# Reading a minibinder interface on a GAD-related domain

The target is a GAD-related domain-containing protein from Eubacteriales, possibly a single domain of it.

Target sequence: MNTVALQDFQSYAKVNDNVINKFKNKISKTLLKIWQNYGLGTFMNGYIKVINPDDYQSIIDNTYFPYKDAVPIFVTAFGDIITLESGEYISIMYFRYGKCELMLKDFDFF

Starting minibinder, 75 residues: SKREELKAELEETADEFNPDSADLAFQAIKKFAETAKDKEIHLAQYEFLLEQVKKAGKTELAKKVEAELKKLEAQ

Computed backbone of the complex, before any changes:
Amino acid sequence: MNTVALQDFQSYAKVNDNVINKFKNKISKTLLKIWQNYGLGTFMNGYIKVINPDDYQSIIDNTYFPYKDAVPIFVTAFGDIITLESGEYISIMYFRYGKCELMLKDFDFF
Amino acid sequence: SKREELKAELEETADEFNPDSADLAFQAIKKFAETAKDKEIHLAQYEFLLEQVKKAGKTELAKKVEAELKKLEAQ
Repeated sequence: MNTVALQDFQSYAKVNDNVINKFKNKISKTLLKIWQNYGLGTFMNGYIKVINPDDYQSIIDNTYFPYKDAVPIFVTAFGDIITLESGEYISIMYFRYGKCELMLKDFDFF
Repeated sequence: SKREELKAELEETADEFNPDSADLAFQAIKKFAETAKDKEIHLAQYEFLLEQVKKAGKTELAKKVEAELKKLEAQ
């Protein structure tokens, strides 16, 4: 994992134990370490936000239909939602374009 | 400012905006703004969305977006 992207991280909350326990087996070990070491917050000049998946799940449930077990993990400054699927696949939901795209199969988080 | 920079970047994507998903874009931005430590990003998001939904003729959604923008500006 390239930690240079995280050097400007600004936390606004810790990820509480309830959320960690709920999602630890549904997310990558890299994201879990980000949650534990940085929390919820922004990085990359405020353009990417690490979010609590529970806060965005209802939006995903209403619009995201091709994949089960998608976990929303980041939101961009453009209003896009980035999801982690099956612990391995990164997708991005472009509500502004009305589409979802697979980003990379083996992409490390930043 | 970060508001102006983000607005300019969003405007570069305006030609690709899909009005059919504008309500979902609004819901995502509204939820984003609820944890707002960076007011300028949220102002830019709402300003951009308001312009796009007005251009698309979505008058009722535009009223909702404008109300949220004004509420955030007053904070």

The target's site spans strands (Tyr12, Tyr47, Lys49, Val75, Ile81), helical residues (Tyr56, Ile59) and loops (Ala77, Phe78, Phe95 to Tyr97).

All structures here, and all verdicts on whether binding rises, falls or holds, are computed rather than measured. Each mutant is built on and compared with the template, the best design so far. Mutations are always in the binder, and their partners are marked as the target's.

## Valine in place of Ala28

Problem: Ala28, in helix 2, touches target Phe95. What does valine do here?

Solution: The modelled interface improves greatly, and this mutant becomes the template. Val28 keeps that contact and adds target Ile59, Gly79 and Ile81. Its branched side chain probably fills hydrophobic space that alanine leaves empty.

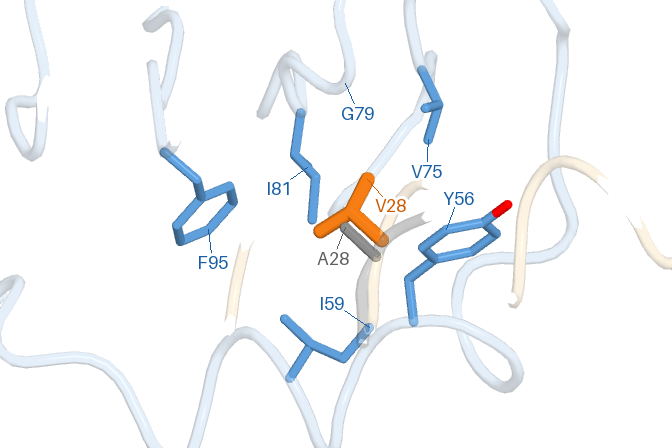
Valine (orange) in place of Ala28 (gray), with target residues including Ile59, Ile81 and Phe95 in blue. The close-ups each come from a single predicted structure, whose polar contacts are dashed; the text counts only contacts that most of the models share.

## Phenylalanine in place of Leu10, aspartate in place of Ala36

Problem: Leu10 in helix 1 rests on target Phe78, and loop residue Ala36 on target Tyr12. How do a ring and an acid fare?

Solution: The pair is predicted to be deleterious. Phe10 still meets target Phe78, but Asp36 leaves Tyr12, and binder Thr35 loses its backbone hydrogen bond to target Lys49. A disturbed loop may contribute, though neither mutation is tested alone.

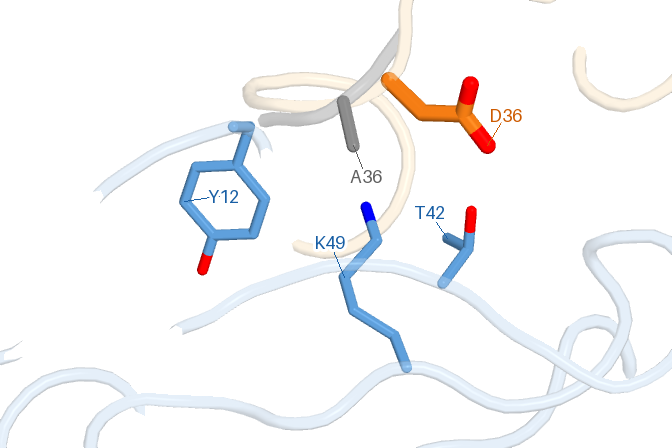
Aspartate in place of Ala36, near target Tyr12, Thr42 and Lys49.

## Phenylalanine in place of Leu10, lysine in place of Leu24

Problem: Leu10 contacts target Phe78, while Leu24 in helix 2 lies against target Thr63 and Phe95. What follows from changing both?

Solution: The modelled interface deteriorates. Lys24 keeps only target Phe95, and hydrogen bonds to target Arg96 and Gly98 disappear. Charge may suit this patch poorly, but Phe10, shared with the previous mutant, could also be responsible.

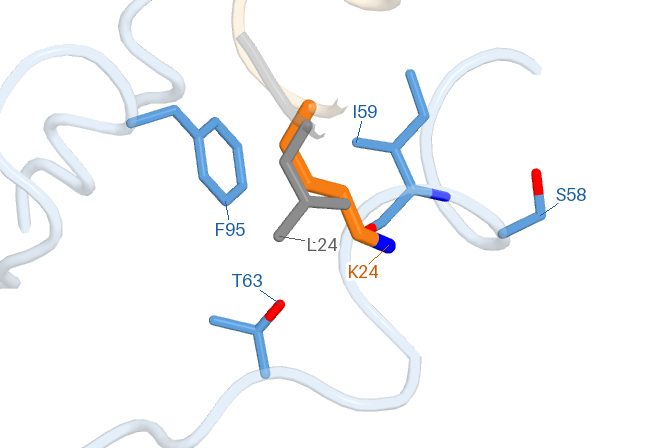
Lysine in place of Leu24, near target Ile59, Thr63 and Phe95.

## Alanine in place of Leu10, leucine in place of Val28

Problem: Leu10 touches target Phe78, and Val28 sits among target Ile59, Gly79, Ile81 and Phe95. What if one shrinks and the other grows?

Solution: The prediction is neutral, so the template stays. Ala10 has no steady contact, while Leu28 additionally reaches target Tyr56. Loss and gain may cancel.

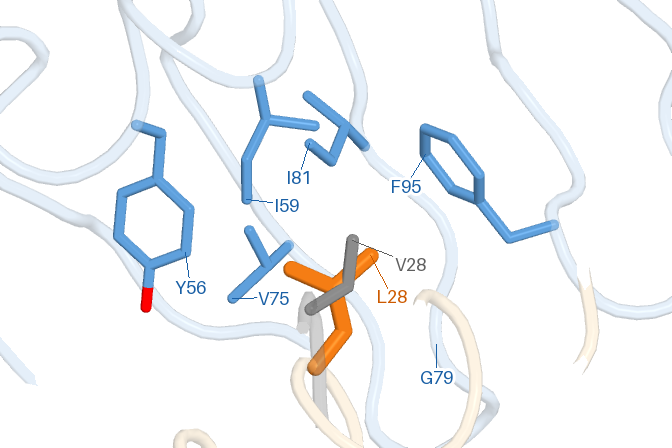
Leucine in place of Val28, among target Tyr56, Ile59, Ile81 and Phe95.

## Lysine in place of Glu9, alanine in place of Phe32

Problem: Glu9 in helix 1 hydrogen-bonds to target Tyr47 and touches Phe78. Phe32 in helix 2 lies against target Lys49 and Val75 to Ala77, its backbone bonding to Lys49 and Tyr56. What comes of reversing the charge and removing the ring?

Solution: Together they are predicted to be beneficial, and both enter the template. Lys9 leans on target Tyr47 and Phe78, Ala32 retains the backbone bonds, and Val28 now reaches target Val75. Losing the ring may let helix 2 settle better, although credit cannot be divided.

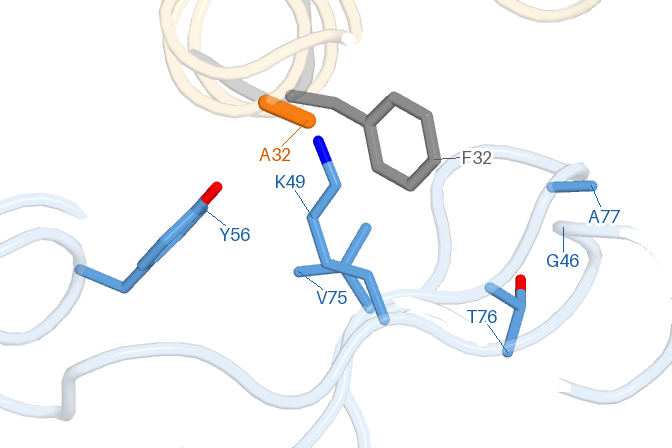
Alanine in place of Phe32, near target Lys49, Tyr56 and Val75.

## Aspartate in place of Ser21, glutamate in place of Ile41

Problem: Loop residue Ser21 hydrogen-bonds to the backbone of target Phe95 and Gly98. Ile41 in helix 3 covers target Gly46 and Ala77. How do acids compare?

Solution: The modelled interface deteriorates sharply. Both new residues merely graze the target, and binder Asn18 loses its bond to the target Tyr97 backbone. A carboxylate cannot donate hydrogen bonds like serine and is costly to bury, so either mutation could hurt.

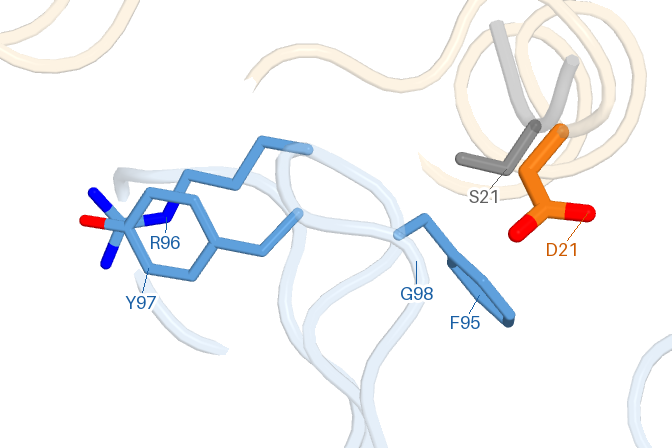
Aspartate in place of Ser21, beside target Phe95 to Gly98.

## Serine in place of Thr35

Problem: Loop residue Thr35 touches target Tyr12 and hydrogen-bonds to target Lys49. Does its methyl group matter?

Solution: Removing it is predicted to be neutral, leaving the template unchanged. Serine keeps both interactions, suggesting that a small hydroxyl side chain suffices.

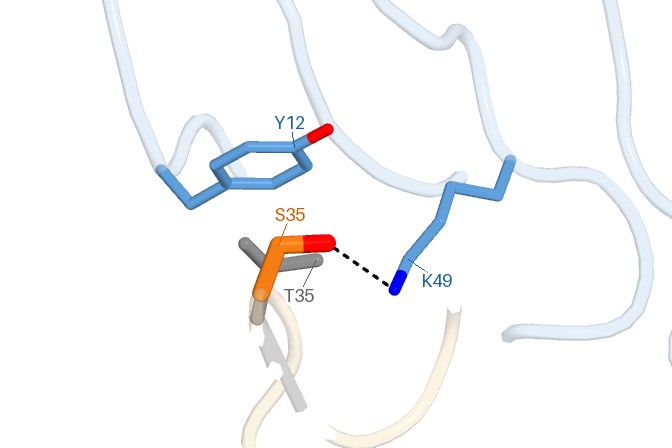
Serine in place of Thr35, with target Tyr12 and Lys49.

## Glutamine in place of Val28, tryptophan in place of Lys31

Problem: Val28 occupies the pocket around target Ile59, Val75, Ile81 and Phe95. One turn along, Lys31 contacts target Asp55 and Tyr56. What do larger residues do?

Solution: They are predicted to be strongly deleterious. No reliable bound arrangement emerges, so contacts cannot explain the result. A polar amide in a hydrophobic pocket and crowding by tryptophan are both plausible causes.

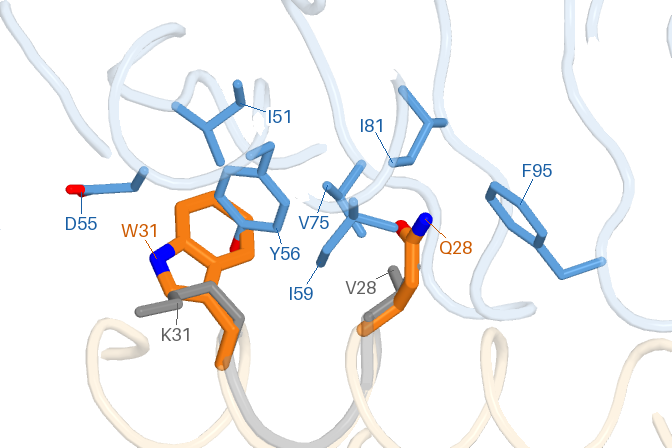
Glutamine in place of Val28 and tryptophan in place of Lys31, laid onto the template's pose near target Asp55, Tyr56 and Ile59.

## Aspartate in place of Glu5

Problem: Glu5 in helix 1 only brushes target Tyr47. What does shortening it change?

Solution: Predicted binding holds steady, and the template stays. Asp5 is similarly peripheral, which probably explains the tolerance.

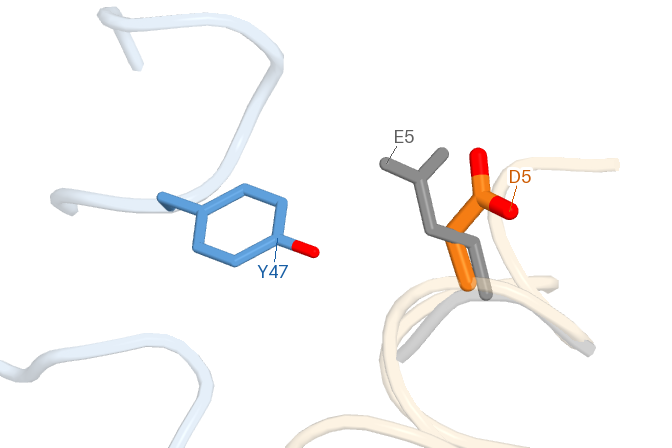
Aspartate in place of Glu5, near target Tyr47.

## Asparagine in place of Phe17, phenylalanine in place of Leu24

Problem: Loop residue Phe17 rests on target Arg96, and Leu24 on target Thr63 and Phe95. What if one position loses a ring and the other gains one?

Solution: The modelled interface deteriorates greatly. Phe24 adds target Asn62 and Tyr64, but Asn17 hardly reaches the target, and binder Asn18 loses its bond to the target Tyr97 backbone. A loosened loop may outweigh the added packing, or the new ring may itself displace the binder.

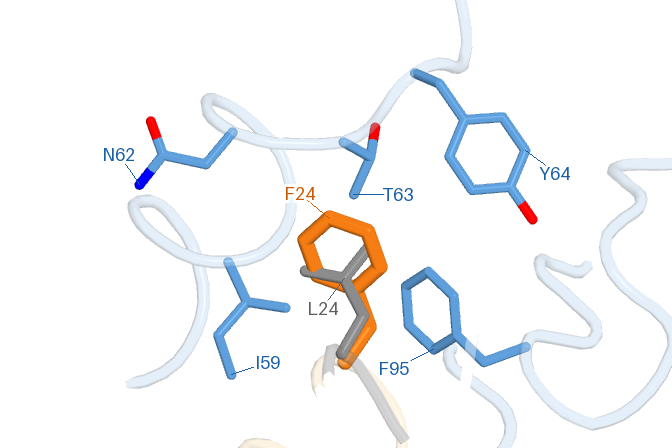
Phenylalanine in place of Leu24, near target Asn62, Thr63, Tyr64 and Phe95.

## Aspartate in place of Glu16, asparagine in place of Ser21

Problem: Glu16 in helix 1 touches target Tyr97, and Ser21 bonds to the target backbone at Phe95 and Gly98. How do related polar residues perform?

Solution: This mutant is predicted to be deleterious. Asp16 keeps its contact, but Asn21 packs without serine's hydrogen bonds, and binder Asn18 again loses its bond to target Tyr97. Both replacements of Ser21 suggest that its short hydroxyl matters, though each comes with another mutation.

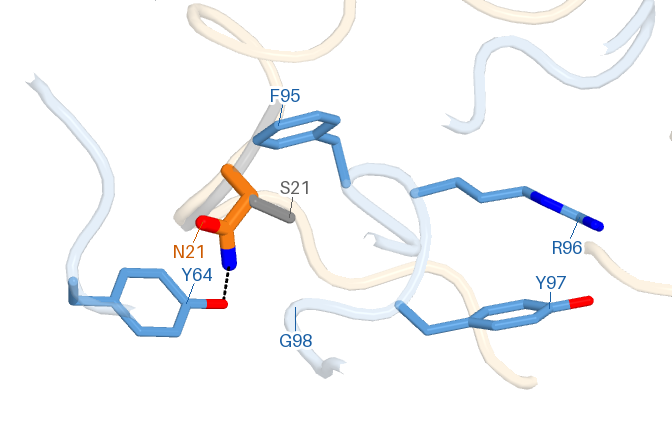
Asparagine in place of Ser21, beside target Phe95 to Gly98.

## Leucine in place of Ala25, leucine in place of Lys37

Problem: Ala25 in helix 2 touches target Phe95, and loop residue Lys37 touches target Tyr12. What is the effect of two leucines?

Solution: The modelled interface improves, making this the new template. Leu25 adds target Gly79 and Arg96, and Leu37 adds target Gln10. Binder Asp38 gains a hydrogen bond to target Thr42, and binder Phe48 meets target Arg96. Broader nonpolar packing by either leucine or both is a likely reason.

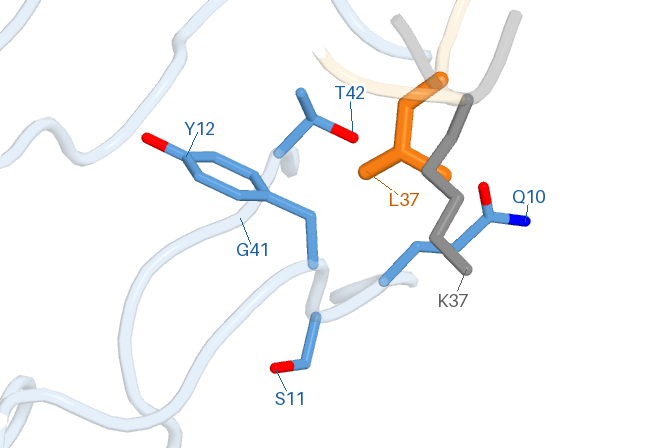
Leucine in place of Lys37, near target Gln10, Tyr12 and Thr42.

## Glutamate in place of Thr13

Problem: Thr13 in helix 1 hydrogen-bonds to target Arg96 and touches Tyr97. What does an acid do beside that arginine?

Solution: It is predicted to be neutral and is not adopted. Glu13 stays against target Tyr97 but loses the hydrogen bond and forms no salt bridge. That bond appears dispensable.

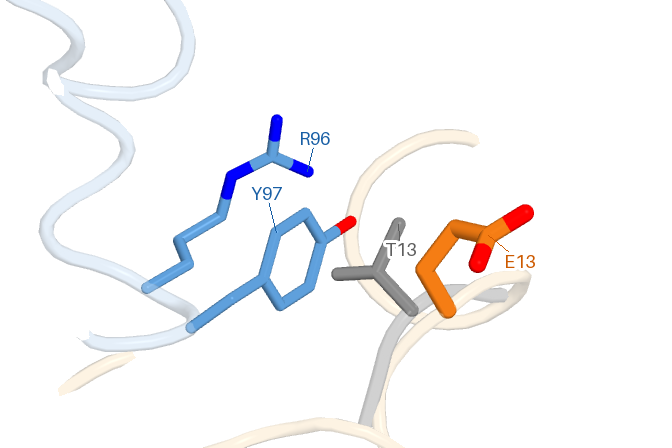
Glutamate in place of Thr13, with target Arg96 and Tyr97.

## Glutamate in place of Lys9, valine in place of Leu37

Problem: Lys9 now touches target Phe78, and Leu37 covers target Gln10 and Tyr12. What results from restoring the acid and trimming the leucine?

Solution: The modelled interface fares about the same, so the template stands. Glu9 regains its bond to target Tyr47. Val37 adds target Thr42, which loses its bond to binder Asp38. Both positions seem tolerant, unless opposing effects cancel.

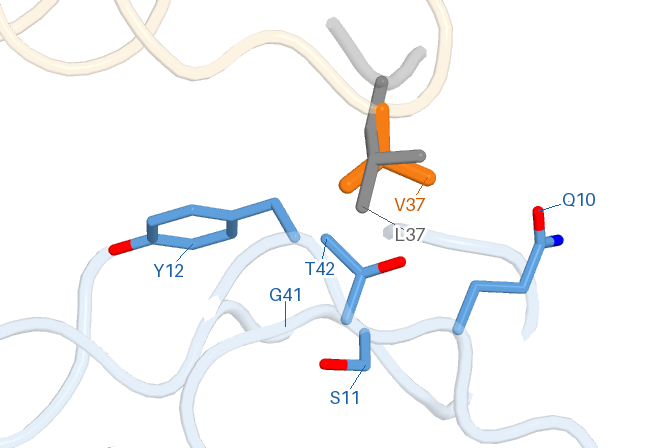
Valine in place of Leu37, near target Gln10, Tyr12 and Thr42.

## Proline in place of Leu10, arginine in place of Val28

Problem: Leu10 lies on target Phe78, and Val28 in the pocket beside target Ile81 and Phe95. How does the binder respond?

Solution: The predicted effect is severely deleterious, with no trustworthy complex to inspect. Proline may disrupt helix 1, and arginine would bring bulk and charge into a nonpolar pocket. Either could suffice.

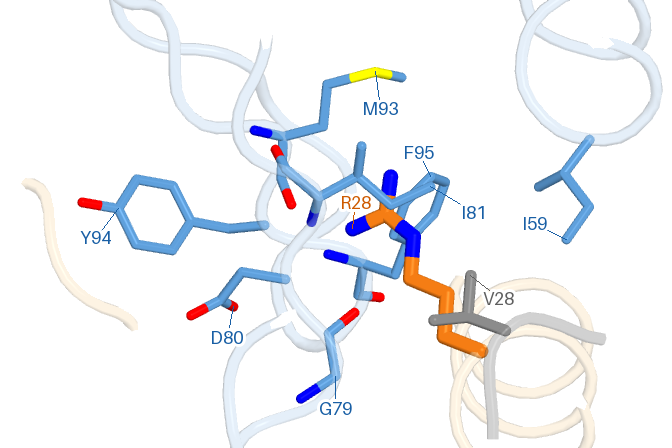
Arginine in place of Val28, laid onto the template's pose among target Ile59, Ile81 and Phe95.

## Tyrosine in place of Leu25, methionine in place of Gln27

Problem: In helix 2, Leu25 contacts target Gly79, Phe95 and Arg96, while Gln27 contacts target Ile59. What do these replacements bring?

Solution: They are predicted to be neutral, and neither is kept. Tyr25 retains leucine's partners and bonds to the target Phe78 backbone, while Met27 still meets target Ile59. Packing lost by binder Ser21 and Val28 may offset the gain.

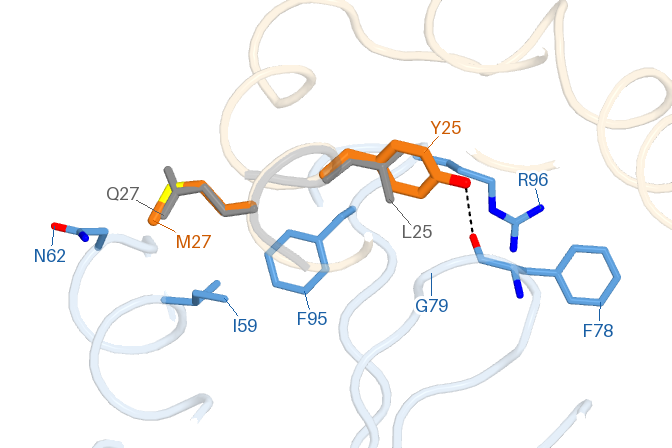
Tyrosine in place of Leu25 and methionine in place of Gln27, near target Ile59, Phe78 and Phe95.

## Arginine in place of Leu25

Problem: Leu25 sits against target Gly79, Phe95 and Arg96. How does a long, basic side chain compare?

Solution: The modelled interface deteriorates markedly. Arg25 bonds to the target Phe78 backbone but keeps only Phe95 as a packing partner, and binder Thr13 and Phe17 lose contact with target Arg96. Since bulky tyrosine is accommodated, positive charge near that target arginine is a likelier cause than size alone.

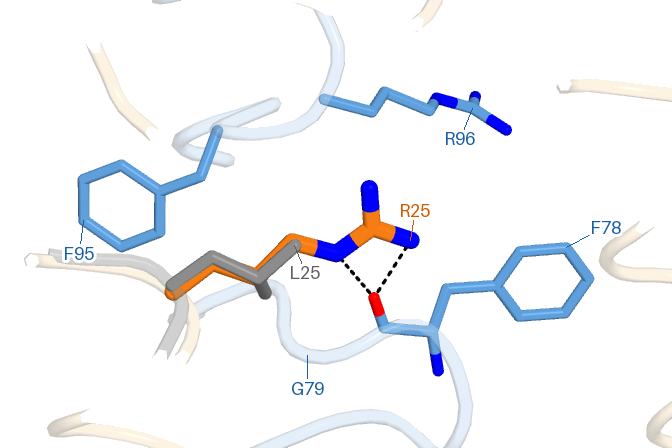
Arginine in place of Leu25, near target Phe78, Phe95 and Arg96.

## Valine in place of Leu6

Problem: Leu6 in helix 1 spans target Tyr47, Ala77 and Phe78. What happens with a shorter side chain?

Solution: The mutation is predicted to be neutral, and the template is retained. Val6 reaches only target Tyr47, but binder Glu5 gains packing and a hydrogen bond there, perhaps compensating.

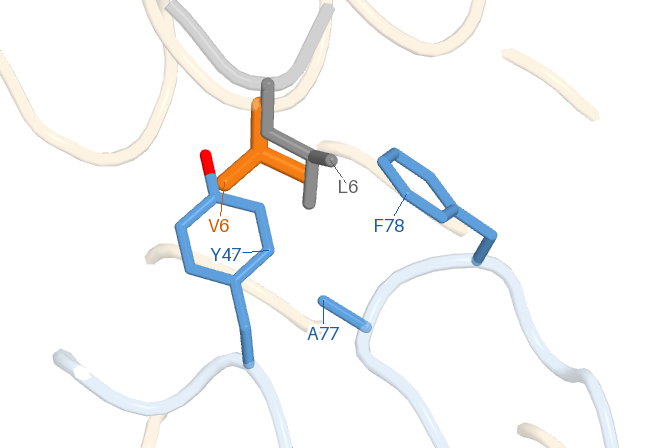
Valine in place of Leu6, near target Tyr47, Ala77 and Phe78.

## What the target asks of a binder

The best design is the last template, with lysine in place of Glu9, leucine in place of Ala25, valine in place of Ala28, alanine in place of Phe32 and leucine in place of Lys37. Its interface is confidently modelled and is predicted to be far better than the starting one.

Final sequence: SKREELKAKLEETADEFNPDSADLLFQVIKKAAETALDKEIHLAQYEFLLEQVKKAGKTELAKKVEAELKKLEAQ

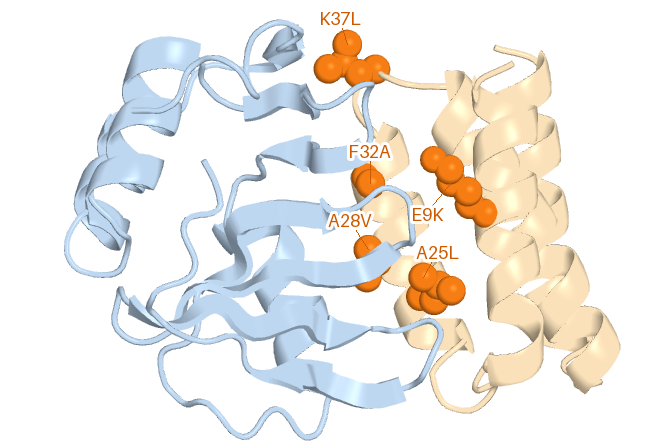
The final complex, with the target pale blue, the binder pale orange and side chains that differ from the start as orange spheres.

The predictions favor an aliphatic residue at binder position 28, in the pocket of target Ile59, Val75, Ile81 and Phe95. Valine there is the only gain traced to a single mutation, and leucine appears tolerated. They also favor a sizeable uncharged residue at position 25, leucine at 24, and leucine or valine at 37. Position 32 bonds through its backbone and needs no ring.

Along the target's Phe95 to Gly98 stretch, the models favor keeping binder Phe17 for packing and Asn18 and Ser21 for hydrogen bonds. Elsewhere they favor a small hydroxyl residue at 35 and nonpolar Ile41, while positions 5, 6, 9 and 13 accept the changes tried.

The clearest thing to avoid is arginine at position 25. Paired mutations also argue, less directly, against polar or charged residues at 28, replacing Ser21, acids at 36 or 41, tryptophan at 31, and proline or phenylalanine at 10.